# A nanobody against an AsnC family regulator

Let's begin with a phenylalanine. It sits in a loop just past a helix on our target, an AsnC family transcriptional regulator from Paracoccaceae, and our starting nanobody gathers around its ring. Everything we will see, structures and binding verdicts alike, comes from prediction rather than experiment.

Here is the target: MNCVFVQFRCTPGKTYEVATAIYDREIVSELFSTSGDWDLIAKIYIPSDADVGHYLSEKLFDIPDIVRTLTTMTFKAF

And here is the starting nanobody: QVQLQESGGGLVQPGGSLRLSCSASGSVSSSFIFGWYRQALGKQRELVANIDGRGRAKYIDSVKGRFTISRDNAKNMVYLQMNSLKPEDTAVYFCNADWGFAAVTEDELDYWGQGTQVTVSS

A model of the two together, with the target as the first chain:
Amino acid sequence: MNCVFVQFRCTPGKTYEVATAIYDREIVSELFSTSGDWDLIAKIYIPSDADVGHYLSEKLFDIPDIVRTLTTMTFKAF
Amino acid sequence: QVQLQESGGGLVQPGGSLRLSCSASGSVSSSFIFGWYRQALGKQRELVANIDGRGRAKYIDSVKGRFTISRDNAKNMVYLQMNSLKPEDTAVYFCNADWGFAAVTEDELDYWGQGTQVTVSS
């Protein structure tokens, strides 16, 4: 399993609904609302043999009100 | 770098059909989410339909059942089949490519075509 962080920008007023939908997909170890230009950040574990973009799209594409995402890859946990 | 070019727009009568095509060239990714957007005169650009790399499609309610988005990954083509056209479908239609969940920098921008006019008039 590889770890990534995904930040989400949501349709204004829809952040709670989006967070609930993401959480219900059971792929998120932690999910937080954030200040600034992004609304949510999720810590997600991805199978080591999976393409990150395809895996996330498979799990999350059908969730409405996600306007944009940014995926941060990680290398080492301390 | 990705270039998108739309075609297939034109003038049709209400109830008619058109098929829009979008040719993608350059560094096209299998992770792109492709979309069709439209902008009517005096209105904001709106999403019409999008499609992920696996072919899963989403539509806005006003076109559901009438429009079909599809993609041919081998040819890097995206299509919008528009049936049962209504005057309110009149707009410039734009093809869009978005990195979606594969976006790893804030500097990654969406790619847009120049648009193709669709006019539905009685």
């Amino acid at each position: 399993m590889n770890c990534v962080f995904v930040q989400f920008r949501c349709t204004p007023g829809k952040t709670y609904e989006v967070a609930t939908a993401i959480y219900d997909r059971e792929i998120v170890s932690e999910l937080f609302s954030t200040s600034g230009d992004w609304d949510l950040i999720a810590k997600i574990y991805i199978p080591s043999d999976a393409d990150v973009g395809h895996y996330l799209s498979e799990k999350l594409f059908d969730i409405p009100d996600i306007v944009r995402t940014l995926t941060t890859m990680t290398f080492k946990a301390f | 770098q990705v270039q998108l070019q739309e075609s297939g727009g034109g003038l049709v009568q209400p109830g008619g059909s058109l098929r829009l095509s979008c040719s993608a060239s350059g560094s096209v990714s299998s992770s792109f989410i492709f979309g069709w957007y439209r902008q009517a005169l005096g209105k904001q650009r709106e999403l019409v339909a999008n499609i992920d790399g696996r072919g899963r499609a989403k539509y806005i309610d006003s076109v559901k059942g009438r429009f079909t988005i599809s993609r041919d990954n081998a040819k890097n083509m995206v299509y919008l089949q528009m049936n049962s056209l209504k005057p309110e479908d009149t707009a410039v239609y734009f093809c869009n490519a978005d990195w979606g969940f594969a976006a790893v920098t804030e500097d990654e921008l969406d790619y847009w075509g120049q648009g193709t006019q669709v006019t539905v008039s009685s």

We number each chain sequentially, without an antibody numbering scheme. That phenylalanine is the target's F61, and the binder's CDR2 meets it. CDR1 reaches the target's helix at H54, while CDR3 follows a target strand from R68 to T71. Each design is compared with the best so far, which we call the working design.

## G to T at position 100

The binder's G100, in CDR3, makes a backbone hydrogen bond to the target's T69. Changing it to T strongly disfavors predicted binding, and we set it aside. No reliable pose emerges. Perhaps the loop needs glycine's flexibility, or has no room for a branched side chain.

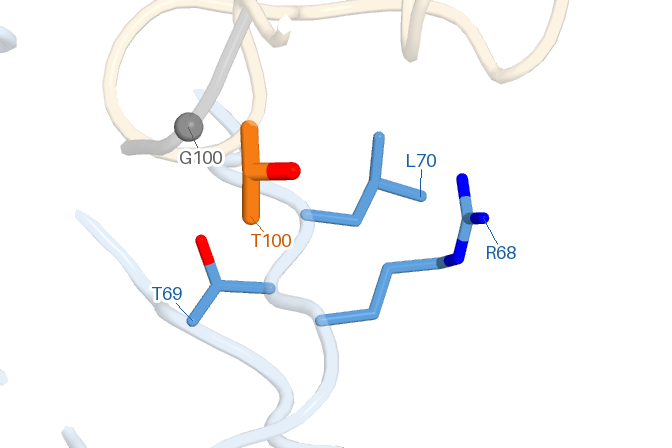
G to T at position 100 near target R68, T69 and L70, with the old side chain gray, the new orange and the target blue. Throughout, dashed lines are the polar contacts of just the one model drawn; a bond that most other predictions lack is treated as absent in the text.

## D to K at position 52

In CDR2, D52 hydrogen-bonds to the target's S57 and lies against F61. With K here, the predicted grip loosens sharply, so D stays. The binder cannot be placed with confidence; a long, positive side chain probably cannot replace the short hydrogen-bond acceptor.

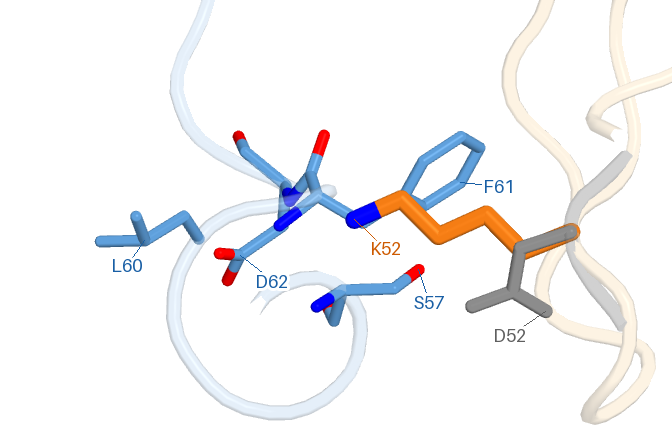
D to K at position 52, overlaid on the earlier pose, near target S57 and F61.

## G to V at position 100, A to Q at 102, A to V at 103

Besides G100, this design changes A102, which grazes the target's G53, and A103, which pairs backbones with the target's T71. The trio seems to diminish predicted affinity greatly and is dropped. The pose is uncertain. Added bulk may crowd CDR3, but we cannot single out one mutation.

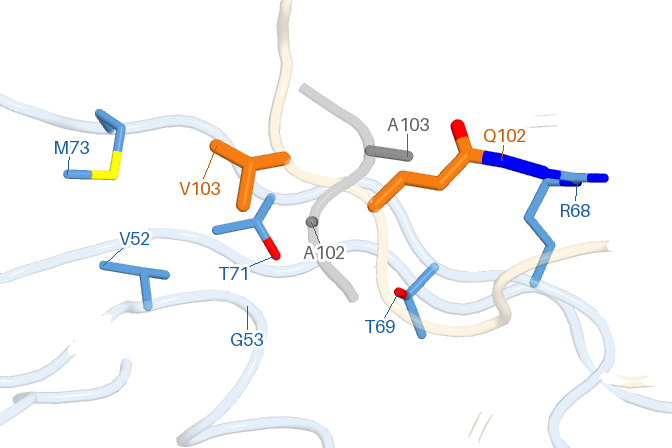
A to V at position 103 and A to Q at 102, near target G53, T69 and T71.

## R to W at position 54

The binder's R54, in CDR2, rests on the target's E58 and forms a salt bridge with it. With W in place, the target is predicted to be engaged better, and this becomes the working design. The tryptophan covers target H54, S57 and E58 and hydrogen-bonds to the backbone of H54. Burying helix surface apparently outweighs the charge pair.

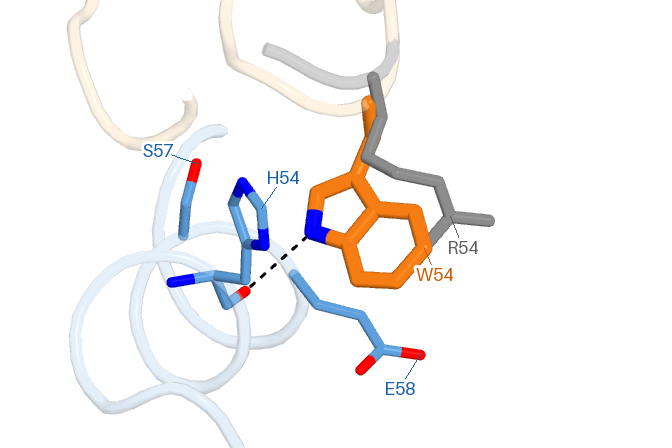
R to W at position 54 beside target H54, S57 and E58.

## I to K at position 33, N to D at 50, G to P at 100

The binder's I33 and N50 touch the target's F61, and G100 borders the target strand. The computed consequence of changing all three is greatly weakened binding, so we keep none. There is no trustworthy pose. Charges beside an aromatic ring could be costly, as could proline's rigid backbone.

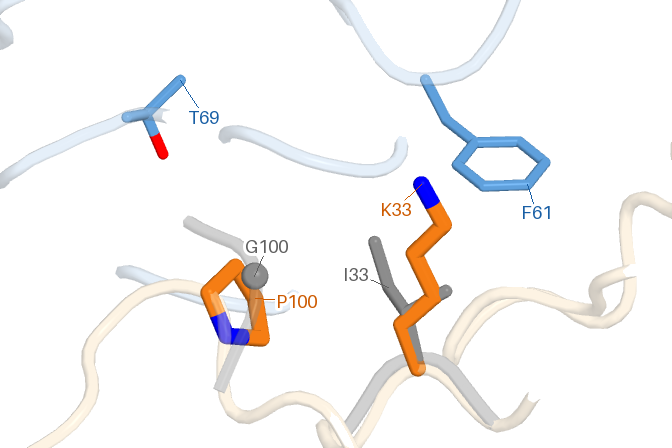
G to P at position 100 and I to K at 33, overlaid on the earlier pose, near target F61 and T69.

## R to L at position 56

CDR2's R56 lies across target E58 and F61 and hydrogen-bonds to the backbone of S57 and E58. L here disfavors predicted binding, and R stays. Leucine touches only F61, and binder S30 and W54 lose their hydrogen bonds to target H54. Arginine's polar tip probably helps seat the binder.

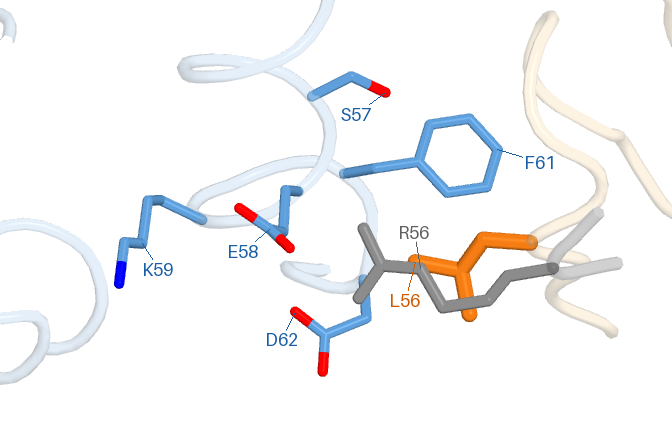
R to L at position 56 near target S57, E58 and F61.

## L to Y at position 109

L109, in CDR3, has no lasting contact with the target. With Y, the modelled grip tightens, and we carry this mutation forward. The tyrosine lies against the target's R68, and binder S31 now contacts target H54. An aromatic ring is a good partner for arginine, which may explain the gain.

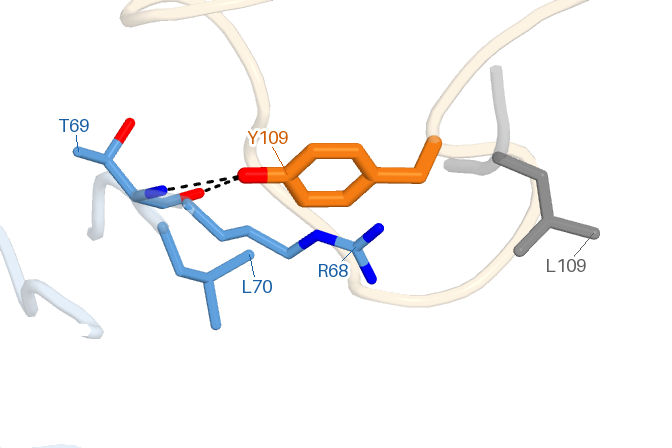
L to Y at position 109 beside target R68, T69 and L70.

## S to H at position 31

S31, in CDR1, sits against target G53 and H54. Changing it to H seems to cut predicted affinity sharply, so S stays. Histidine keeps those contacts and hydrogen-bonds to target D51, but binder S30 loses its backbone hydrogen bond to H54. Perhaps the larger ring displaces a closely fitted loop.

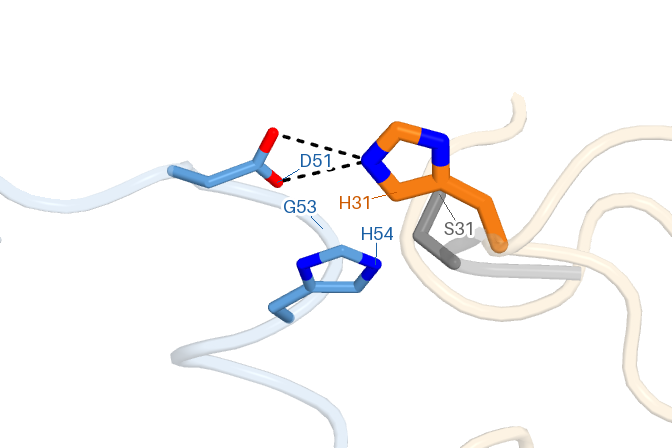
S to H at position 31 near target D51, G53 and H54.

## S to D at position 30, F to M at 32, I to F at 33

In CDR1, S30 hydrogen-bonds to target H54, F32 has no regular partner, and I33 touches target F61. With these mutations, predicted engagement is better, and all three join the working design.

F33 still meets F61, but D30 and M32 make no sustained contact, and S31 leaves the helix. Meanwhile binder E106 gains a salt bridge to target R68, and D110 regains one. The benefit may therefore arise in CDR3, though no single mutation can take credit.

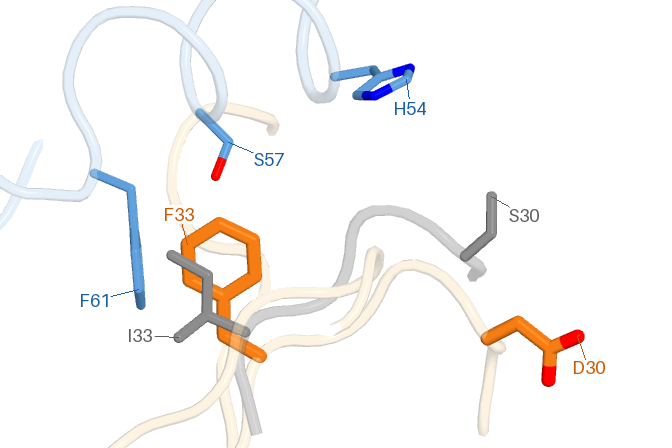
I to F at position 33 and S to D at 30, near target H54, S57 and F61.

## E to H at position 106, Y to Q at 109, D to L at 110

These CDR3 residues all contact target R68. E106 also forms a salt bridge to R9 and touches W38, while Y109 hydrogen-bonds to the T69 backbone. The predicted consequence is far weaker binding, and we discard the set. No dependable pose appears, plausibly because the target's arginines lose acidic and aromatic partners together.

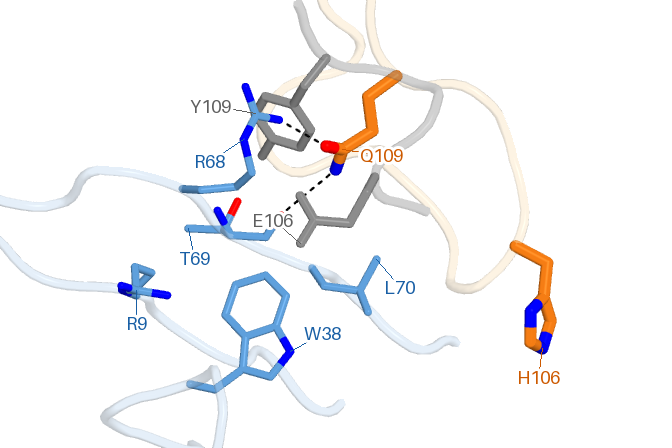
Y to Q at position 109 and E to H at 106, near target R9, W38 and R68.

## S to H at position 31, in the altered CDR1

We return to this mutation, with binder S31 now clear of the target. It has a neutral influence on predicted binding, and we retain S. Histidine makes no lasting contact either. Its earlier cost likely depended on how closely CDR1 sat against the helix.

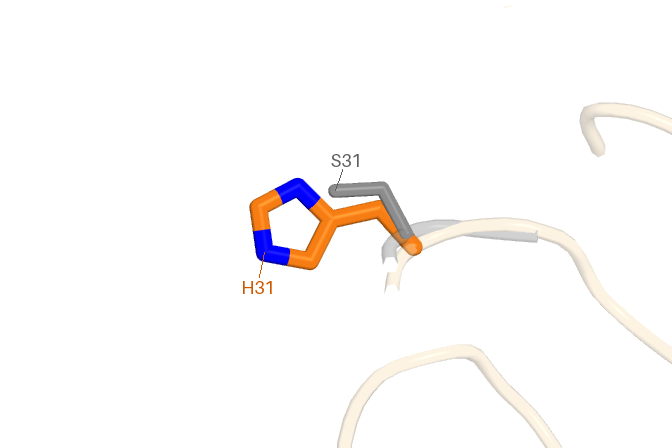
S to H at position 31, with no target residue close enough to draw.

## F to I at position 33, W to S at 54, T to N at 105

Binder F33 touches target F61, W54 covers the helix from G53 to S57, and T105 brushes L70. This design's computed grip loosens greatly, so we leave it. I33 and N105 keep similar contacts, but S54 loses the helix, and E106 loses its salt bridges to target R9 and R68. Either loss could contribute.

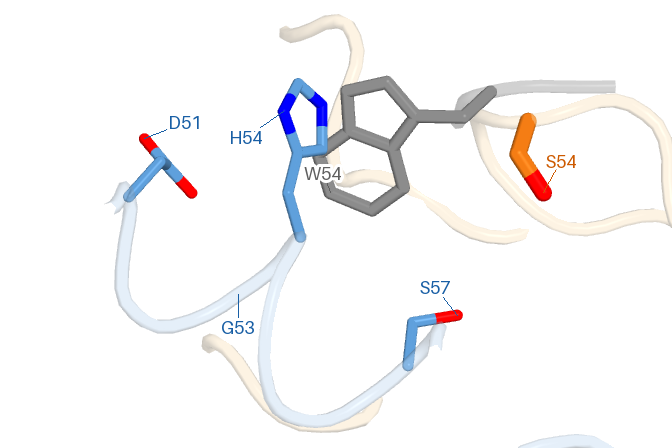
W to S at position 54 near target G53, H54 and S57.

## A to M at position 103

Binder A103 meets target T71 backbone to backbone. M seems to reduce predicted affinity greatly, and A stays. Methionine keeps that bond and reaches target R68 and L70, yet binder F101 leaves F61 and E106 loses its salt bridges. The added bulk probably shifts CDR3 away from more valuable contacts.

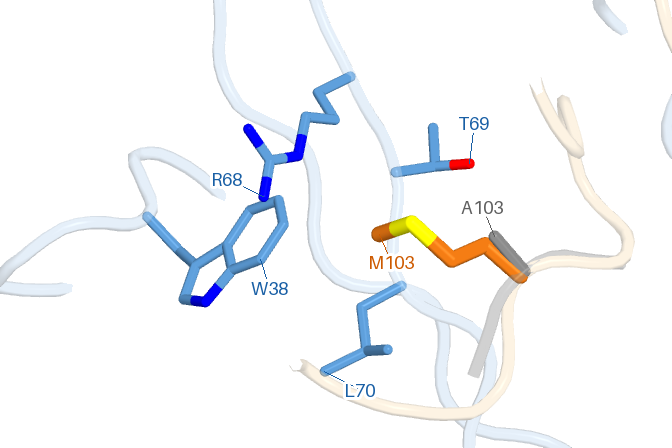
A to M at position 103 near target R68, T69 and L70.

## F to I at position 33

Now we change only F33, which rests on target F61. With I restored, the target is predicted to be engaged about as well, and we keep F. Isoleucine also contacts F61, so either hydrophobic side chain seems adequate, and F33 alone is unlikely to explain the earlier CDR1 gain.

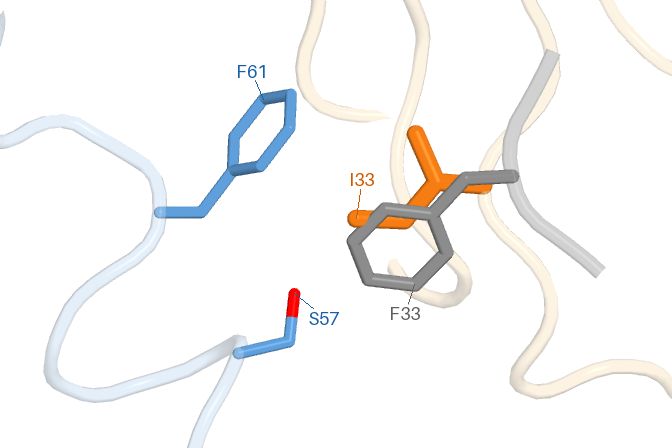
F to I at position 33 beside target S57 and F61.

## W to Y at position 54

Binder W54 spans target G53, H54 and S57. The modelled consequence of Y is weakened binding, so W remains. Tyrosine touches H54 and E58 and hydrogen-bonds to the H54 backbone, but misses G53 and S57. Tryptophan's broader ring likely covers this helix better.

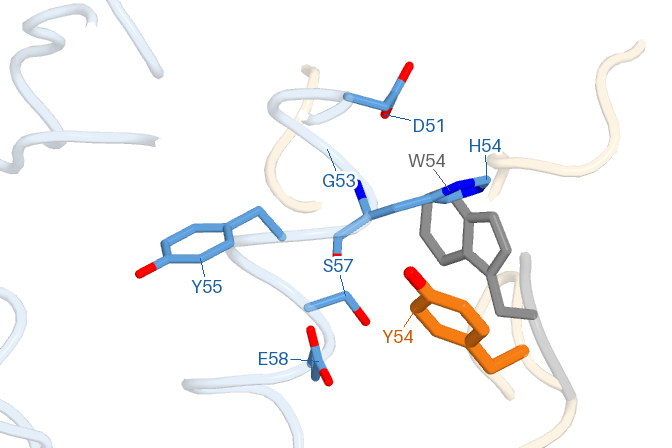
W to Y at position 54 near target G53, H54, S57 and E58.

## T to V at position 105

CDR3's T105 only skims target L70. V here strongly disfavors predicted binding and is dropped. Valine skims L70 too, so direct contact does not explain the result. But neighboring E106 loses its salt bridges, suggesting that threonine's hydroxyl helps shape the loop.

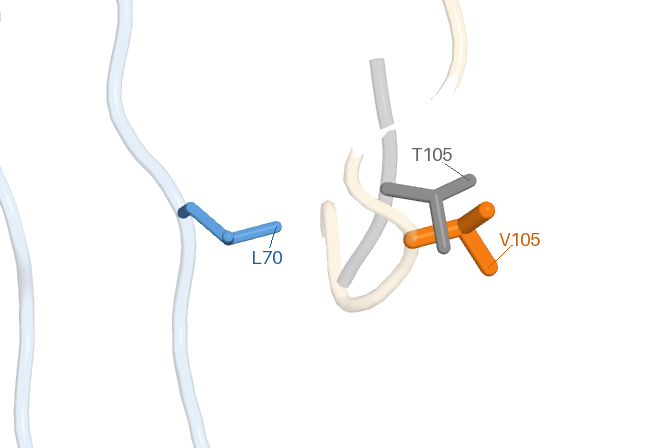
T to V at position 105 beside target L70.

## D to N at position 52, W to Y at 54, D to S at 110

Binder D52 hydrogen-bonds to target S57, W54 covers the helix, and D110 pairs with R68. The predicted grip loosens drastically, and the working design stands. No convincing pose is found. Y54 is already unfavorable alone, and removing the acids may compound that.

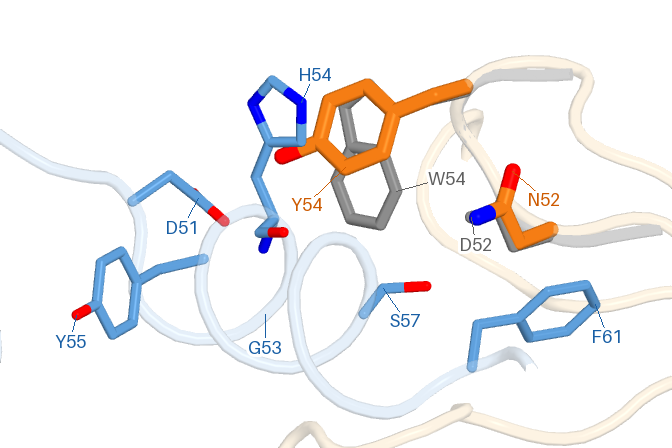
W to Y at position 54 and D to N at 52, overlaid on the earlier pose, near target H54, S57 and F61.

## F to L at position 101

CDR3's F101 nestles among target L56, S57, L60, F61 and T69, with a backbone hydrogen bond to T71. L seems to diminish predicted affinity severely, so F stays. The pose becomes unreliable. Leucine is hydrophobic too, but probably too small to fill this pocket.

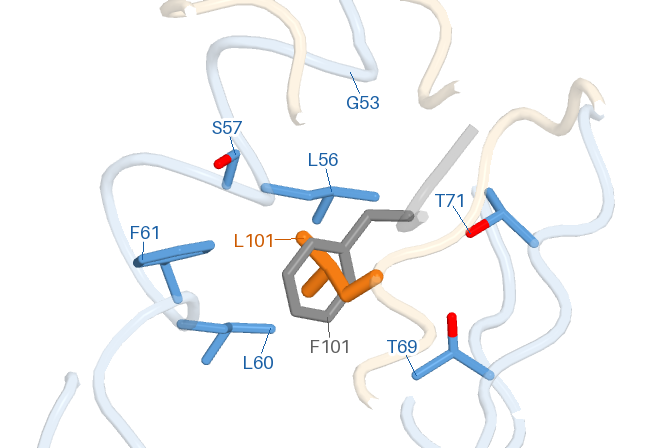
F to L at position 101 among target L56, L60, F61 and T69.

## E to V at position 106

Binder E106 forms salt bridges with target R9 and R68 and touches W38. With V, predicted engagement is far worse, and we keep E. Valine contacts only L70, which apparently cannot compensate for the lost charge pairing.

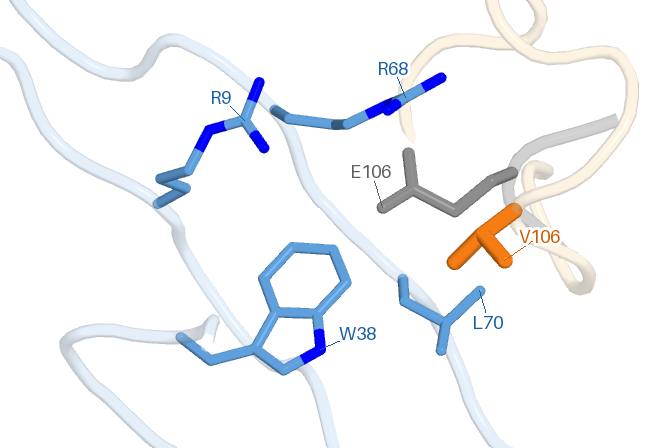
E to V at position 106 near target R9, W38, R68 and L70.

## What this target asks of a binder

Our best design carries S to D at position 30, F to M at 32, I to F at 33, R to W at 54 and L to Y at 109. It is predicted to bind far better than the start, with a confidently modelled interface.

Here is its sequence: QVQLQESGGGLVQPGGSLRLSCSASGSVSDSMFFGWYRQALGKQRELVANIDGWGRAKYIDSVKGRFTISRDNAKNMVYLQMNSLKPEDTAVYFCNADWGFAAVTEDEYDYWGQGTQVTVSS

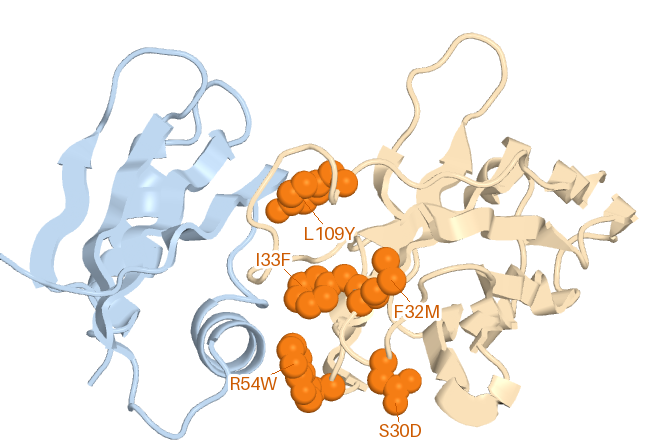
The whole final complex, target pale blue and binder pale orange, with side chains that differ from the start as orange spheres.

The predictions favor aromatic rings in specific places: binder F101 in the pocket between helix and strand, W54 over the helix, and Y109 against target R68. Around target F61, they favor retaining binder D52 and R56 for their polar ends, and accept either F or I at 33. Binder N50 and K58 also contact F61, though neither is tested alone.

They favor acids facing target R9 and R68, especially binder E106, with D110 alongside. And they favor a CDR3 that keeps G100 and A103 small and T105 intact. The things to avoid are smaller side chains at 54 and 101, a positive charge at 52, bulk at 31 when CDR1 hugs the helix, and mutations that pull E106 away from the target's arginines.